Substitutions in a minibinder against a CopY family repressor

The target is a CopY family transcriptional repressor from Bacillota, or possibly one domain of it, and the binder is a helical protein of 89 residues. All structures and effects described here come from computation, not from laboratory measurement.

Target sequence: MNDKIKRLGDAELEMMLVIWDTSEPVTSNYILERLHGRRGWALSTLMTALARLAAKGFVYCDRTTRTNLYSALISAEEYKAKESRSILEKLYGNSLQNLVTSLYDSHTINDADLSELQKLIEKIERRKNNHA

Starting design: SDEEEERIIFGFLDSYSDSDVRLIKLIVKLAMALGDMMGVPMTRKQKRDVKKRVAYLAASFIRNGFEAEETLVYSLRLALMELEEVRNQ

Structure prediction before any mutation:
């Protein structure tokens, strides 16, 4: 219960990907620059999200330097191992299957693509039906 | 032109396995189909930018050890956020 990793919102997950991609602590400006295509993000918006990540126990903020340095408290592997159920349960129900079917019917994907995607959807469905 | 576009979007994947590149490209196709279903109008440049960002996100999940089905789900979730950002501009 209290040992479970708290959930990440979409923007928070993207920020963690940036942090996990590096082995060294990073500044908020580093993270901002690495969030490719995030137009309109002010530094203040990023700082609010970093504060949320720190409060959730995902990042450590080292304040002993003049510029705050952020590092991951929870590794990608730890997140993957503990975040097994909630994101998969919130996938679009039949929407993913409908999307794949639409692409196949329009000839955007071939038979091999369809087969691969259907295997992945089956794995997702099995995880929805299981606790872990 | 199509070859240039392909290089711009996916050229960073030269070090990835063929199976990983194939997965990433499928995810990008799904994301663009999602944008079409949502009725998000995009210029050619906006489509290119979205494709690049989705490819980067999917590659990052793979690099961080996520399984293929997890990569698909997480990448599409973040792609929806990218598409909403474009729509609101």
């Amino acid at each position: 219960m209290n040992d479970k990793i708290k959930r990440l919102g979409d923007a928070e997950l993207e920020m963690m990907l940036v942090i996990w991609d590096t082995s060294e602590p990073v500044t908020s400006n580093y993270i901002l620059e690495r969030l490719h295509g995030r137009r309109g993000w002010a530094l203040s918006t990023l700082m609010t999200a970093l504060a949320r990540l720190a409060a959730k126990g995902f990042v450590y903020c080292d304040r002993t330097t003049r510029t705050n340095l952020y590092s991951a408290l929870i590794s990608a592997e730890e997140y993957k191992a503990k975040e097994s159920r909630s994101i998969l349960e919130k996938l679009y129900g039949n929407s993913l299957q409908n999307l794949v079917t639409s692409l196949y019917d329009s000839h955007t994907i071939n038979d091999a693509d369809l087969s691969e995607l259907q295997k992945l959807i089956e794995k997702i469905e099995r995880r929805k039906n299981n606790h872990a | 032109s199509d070859e240039e576009e392909e290089r711009i979007i996916f050229g960073f994947l030269d070090s990835y396995s063929d199976s990983d590149v194939r997965l990433i490209k499928l995810i990008v196709k799904l994301a663009m189909a999602l944008g079409d279903m949502m009725g998000v109008p995009m210029t050619r440049k906006q489509k290119r930018d979205v494709k690049k960002r989705v490819a980067y996100l999917a590659a990052s999940f793979i690099r961080n050890g996520f399984e293929a089905e997890e990569t698909l789900v997480y990448s599409l979730r973040l792609a929806l956020m990218e598409l909403e950002e474009v729509r609101n501009q």

In the starting design, helix 2 lays L30, A33 and M37 against a hydrophobic patch around target L99, while R22 and K29 pair with target D113. Helix 3 rests F61 on target L13 and L17 and directs polar side chains toward target D21. Helix 4 runs from the target's basic K123 and R127, past its hydrophobic L88 and I124, to its acidic D10 and E14. Each candidate is built on and compared with the reference, the best design so far, beginning with this one. Substitutions are always in the binder, and target residues are marked as such.

1. F66S is predicted to be harmless. The loop phenylalanine lies against target W20, whereas serine only grazes target K80. New contacts elsewhere, including a salt bridge from binder R77 to target E83, may offset the loss of the ring. The reference is unchanged.

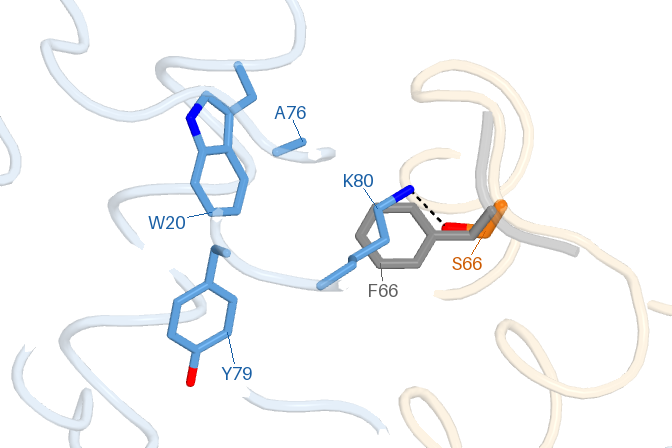
F66S near target W20, A76, Y79 and K80, with the old side chain in gray, the new one in orange and target residues in blue. Only one of the repeated predictions is pictured each time, with dashes for its possible hydrogen bonds; the text goes by what most predictions agree on, which may be fewer bonds.

2. M37H+A68L is expected to reduce affinity. In the reference, M37 rests on target L99 and A68 just reaches target L120. The candidate cannot be placed reliably, so its contacts are unknown. A polar histidine may suit the hydrophobic patch poorly, or leucine may crowd the space at 68. Neither is kept.

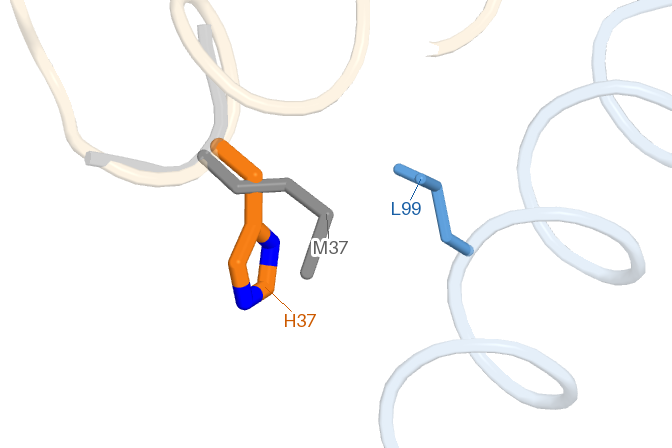
M37H, overlaid on the reference pose, beside target L99.

3. With L26R+M37V, the modelled interface deteriorates and the pair is dropped. L26 normally lies along target D113, E116 and L117, and M37 meets target L99. Arginine might seem a match for those acids, but no dependable binding arrangement emerges. Lost hydrophobic packing at either position is a possible cause.

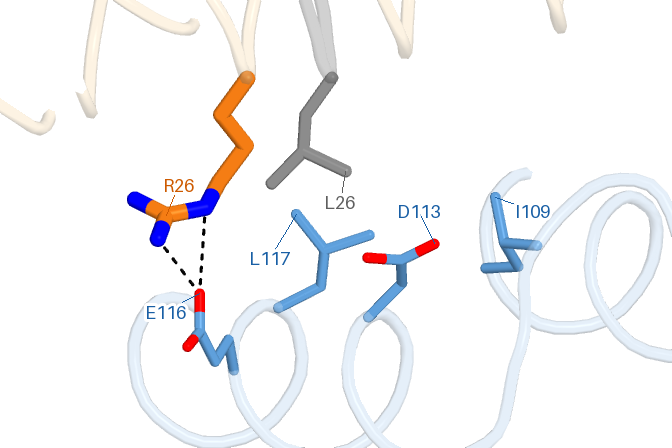
L26R with target I109, D113, E116 and L117.

4. L34V leaves predicted affinity about the same. Valine settles against target L99, which leucine only brushes, but this exchange of one aliphatic side chain for another brings no clear advantage. The reference keeps L34.

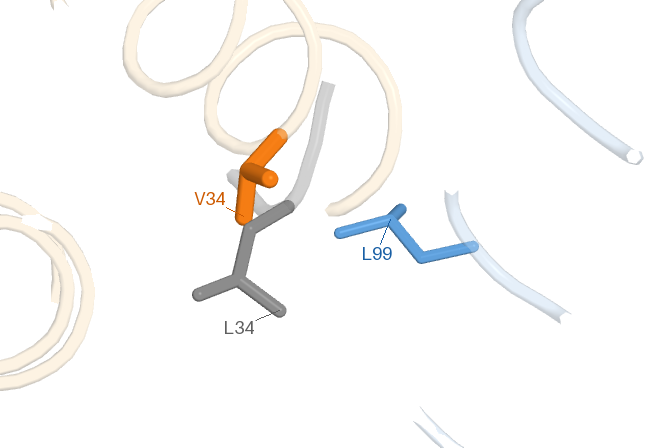
L34V next to target L99.

5. K29L+E69D is computed to be favorable and becomes the reference. Position 29 trades a salt bridge with target D113 and a hydrogen bond to the backbone of target T108 for packing against target L103 and T108. At 69, the shorter acid keeps the salt bridge to target R127 and adds target K123 as a partner, while binder E67 also pairs with both. Better charge matching is a plausible explanation, although neither substitution is tested alone.

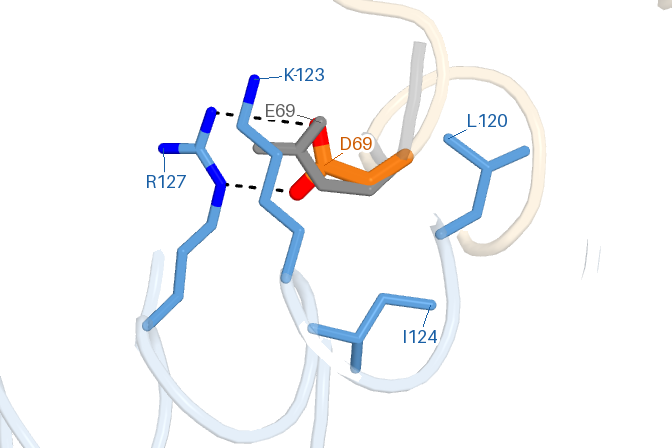
E69D among target L120, K123, I124 and R127.

6. A33G is computed to be neutral and is not adopted. Alanine's methyl group sits on target L103, while glycine makes only glancing contact with target L99 and L103. Binder L29 also loses its packing, which suggests that this part of helix 2 tolerates a looser fit.

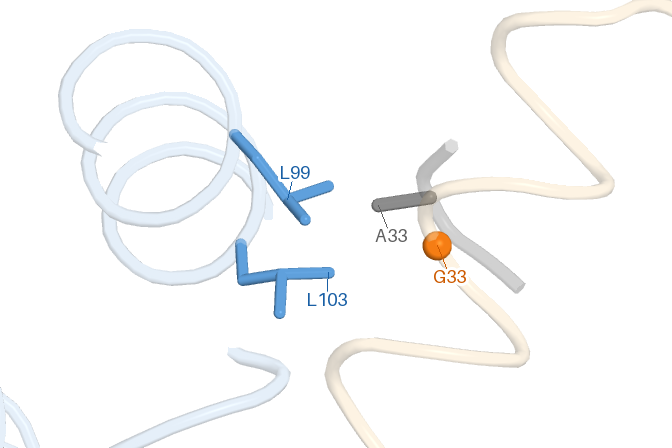
A33G beside target L99 and L103.

7. M81K has little effect on expected affinity. Methionine touches target D10 and R39, and lysine retains only the former. Its positive charge yields no salt bridge in the model, a reminder that neighboring opposite charges need not pair. M81 stays.

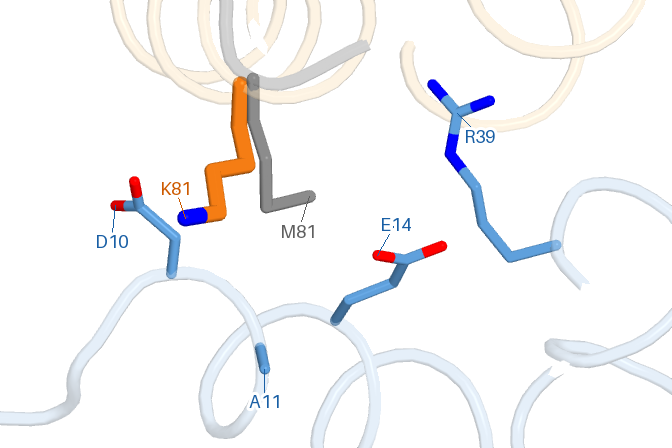
M81K with target D10, A11, E14 and R39.

8. Y74L is predicted to be harmless. Tyrosine contacts target L13, Y79 and I87, whereas leucine scarcely reaches target L13. The contacts do not explain why so much packing can be spared. The reference retains tyrosine.

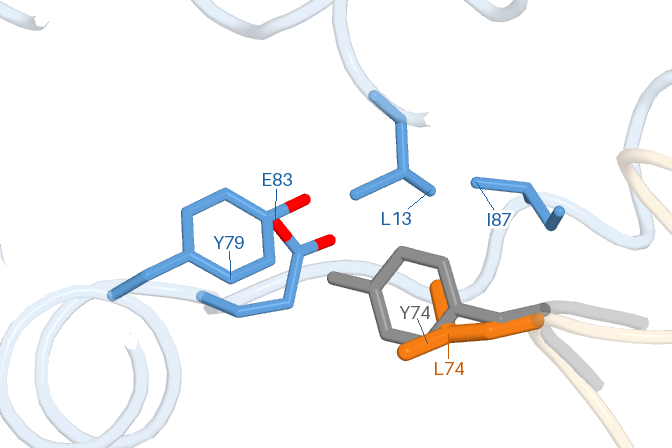
Y74L near target L13, Y79, E83 and I87.

9. A33W+D69Y is expected to reduce affinity sharply and is discarded. No trustworthy placement is obtained, so only the old contacts offer clues. Tryptophan may be too large where alanine meets target L103, and tyrosine cannot reproduce aspartate's salt bridges to target K123 and R127. Either substitution, or both, could be responsible.

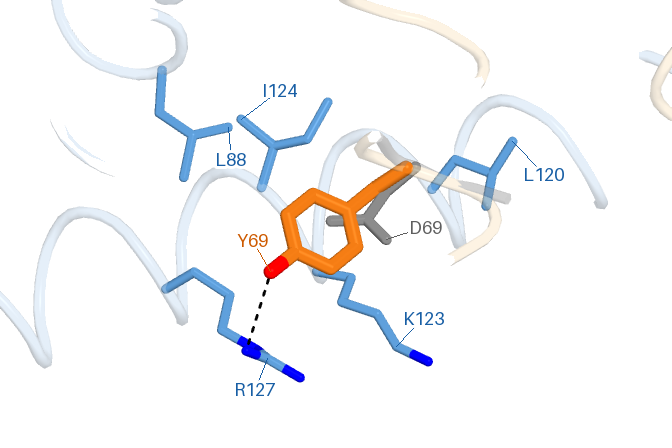
D69Y with target L88, L120, K123, I124 and R127.

10. E82V is expected to enhance affinity and is carried into the reference. Glutamate places a negative charge near target E14, while valine makes no persistent target contact. The gain therefore probably comes from relieving repulsion. The surroundings adjust too: binder E85 forms a salt bridge with target R38, and binder R63 moves against target D21 as binder S60 and N64 lose their hydrogen bonds to it.

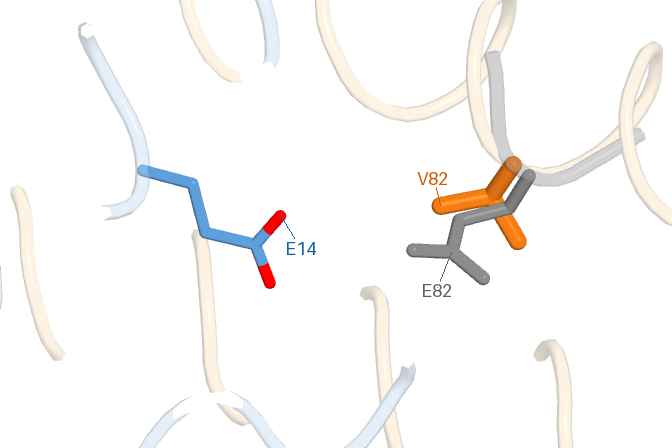
E82V beside target E14.

11. The modelled interface deteriorates severely with L57P+Y74R, and the reference stands. Position 57 loses its packing on target E14 and only skims target L17 and R38. Position 74 shifts from target L13 and Y79 to target I87, and the salt bridge from binder R53 to target E14 disappears. Proline may distort helix 3, and arginine brings charge to a largely hydrophobic surface, but their effects cannot be separated.

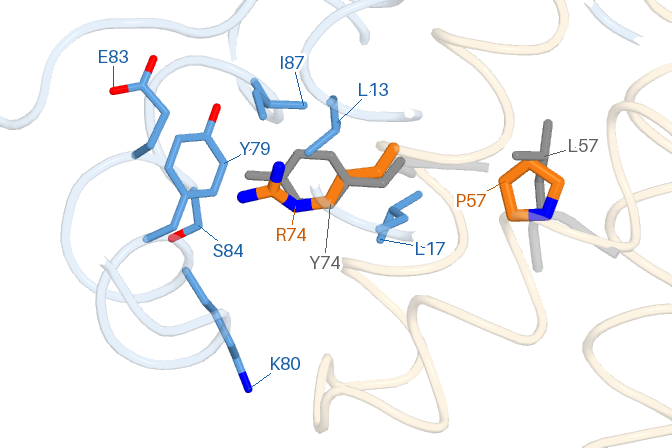
Y74R and L57P with target L13, L17, Y79, K80, E83, S84 and I87.

12. R77K is predicted to be harmful, so arginine stays. Lysine preserves the salt bridge to target D10 and touches target Y92, but loses the hydrogen bond to the backbone of target L8. Arginine's branched guanidinium group can serve several partners at once, which suggests that charge alone is insufficient here.

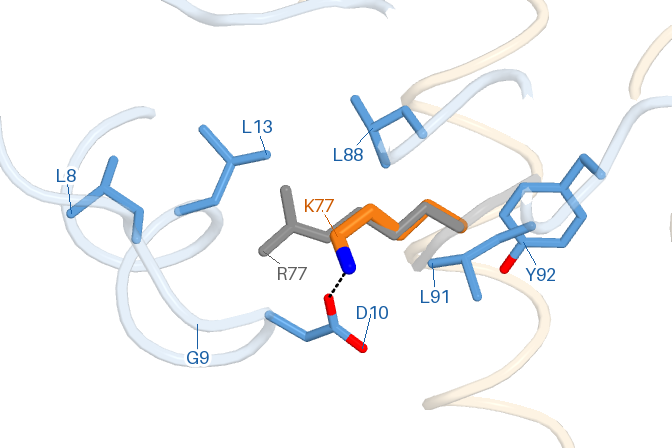
R77K among target L8, G9, D10, L13, L88, L91 and Y92.

13. L76M makes no appreciable difference to predicted affinity and is left out. Leucine lightly touches target L96. The more flexible methionine also reaches target L91 and L99, but these contacts are all faint, apparently too faint to matter.

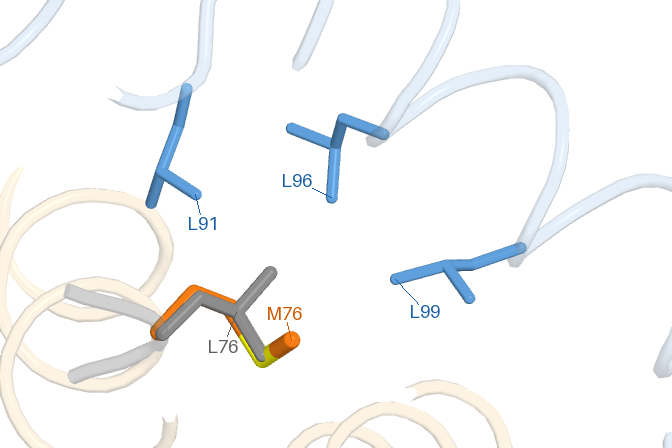
L76M near target L91, L96 and L99.

14. V73F is computed to be unfavorable, and valine is retained. Both side chains lie against target I124. Binder R63 loses its packing on target D21, but that also happens without penalty in candidate 13, so the contacts give no clear explanation. The ring may simply be too bulky.

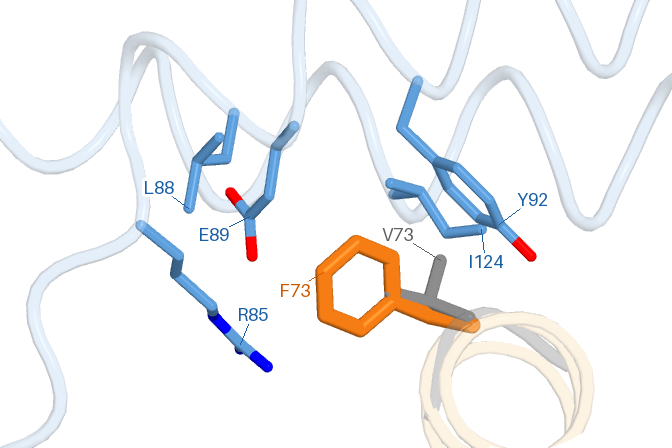
V73F with target R85, L88, E89, Y92 and I124.

15. L78V is expected to reduce affinity and is rejected. Leucine fits against target D10 and L13, while valine only brushes target L13 and E14. The shorter side chain probably fails to span the gap, and valine is also generally less suited to a helix.

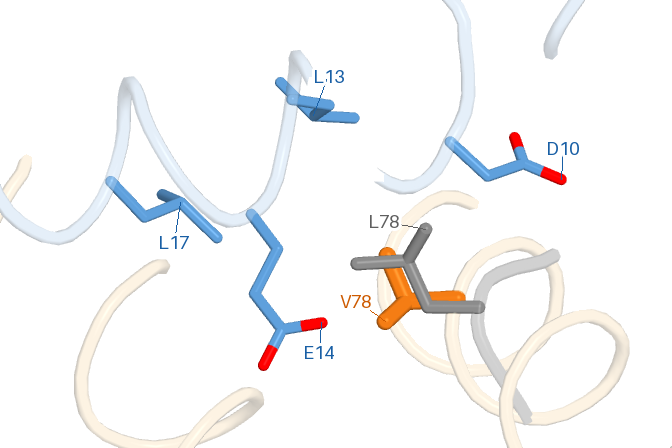
L78V beside target D10, L13, E14 and L17.

16. With L80R, the modelled interface improves, and this candidate becomes the reference. Neither leucine nor arginine holds a lasting contact with the target, so direct interactions do not account for the gain. An effect on the binder's own conformation or overall charge is possible.

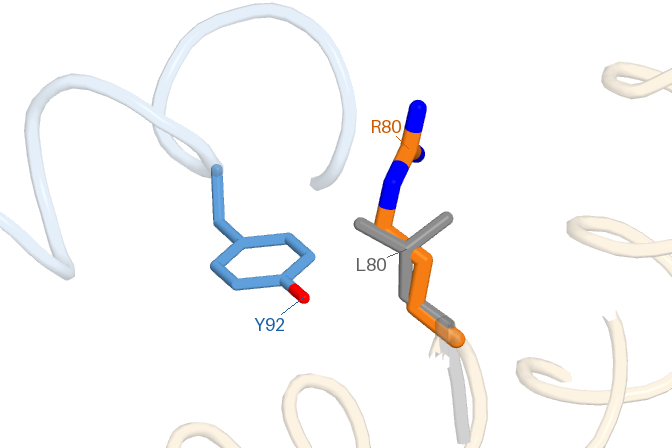
L80R with target Y92.

The best design overall carries K29L+E69D+L80R+E82V. It is computed to be far more favorable than the starting design, and its interface is predicted with confidence.

Final design: SDEEEERIIFGFLDSYSDSDVRLIKLIVLLAMALGDMMGVPMTRKQKRDVKKRVAYLAASFIRNGFEADETLVYSLRLARMVLEEVRNQ

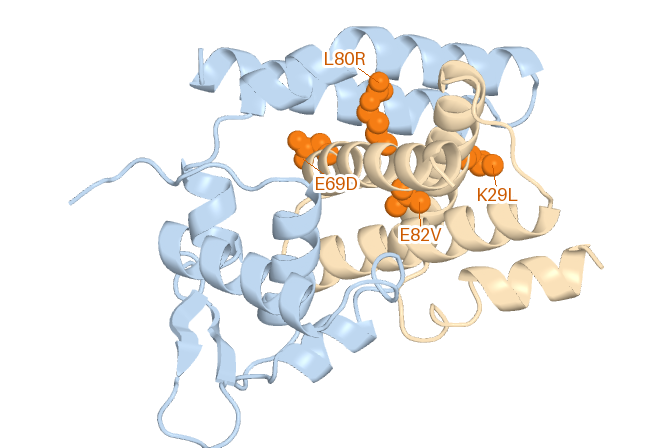
The final complex, with the target in pale blue, the binder in pale orange and the side chains that differ from the start as orange spheres.

Against this target, the predictions favor closely fitted hydrophobic side chains flanked by matching charges. On helix 4, they prefer a compact valine at 73 against target I124, leucine at 78 against target L13, and arginine at 77 to engage both target D10 and the backbone of target L8. Acids at binder 67, 69 and 70 complement target K80, K123 and R127, with aspartate at 69 favored in combination with leucine at 29. The predictions also prefer an uncharged valine at 82 and, for unclear reasons, arginine at 80. Binder L26, L30, M37, L57 and F61 supply further modelled packing, though none is varied alone.

Binder positions 33, 34, 66, 74, 76 and 81 each tolerate the single substitution tried. The predictions argue against an acid at 82 near target E14, a large ring at 73, lysine at 77 and a shorter side chain at 78. Paired substitutions suggest, less certainly, avoiding proline in helix 3, extra bulk at 33 or 68, arginine at 26 or 74, replacement of M37 and loss of the negative charge at 69.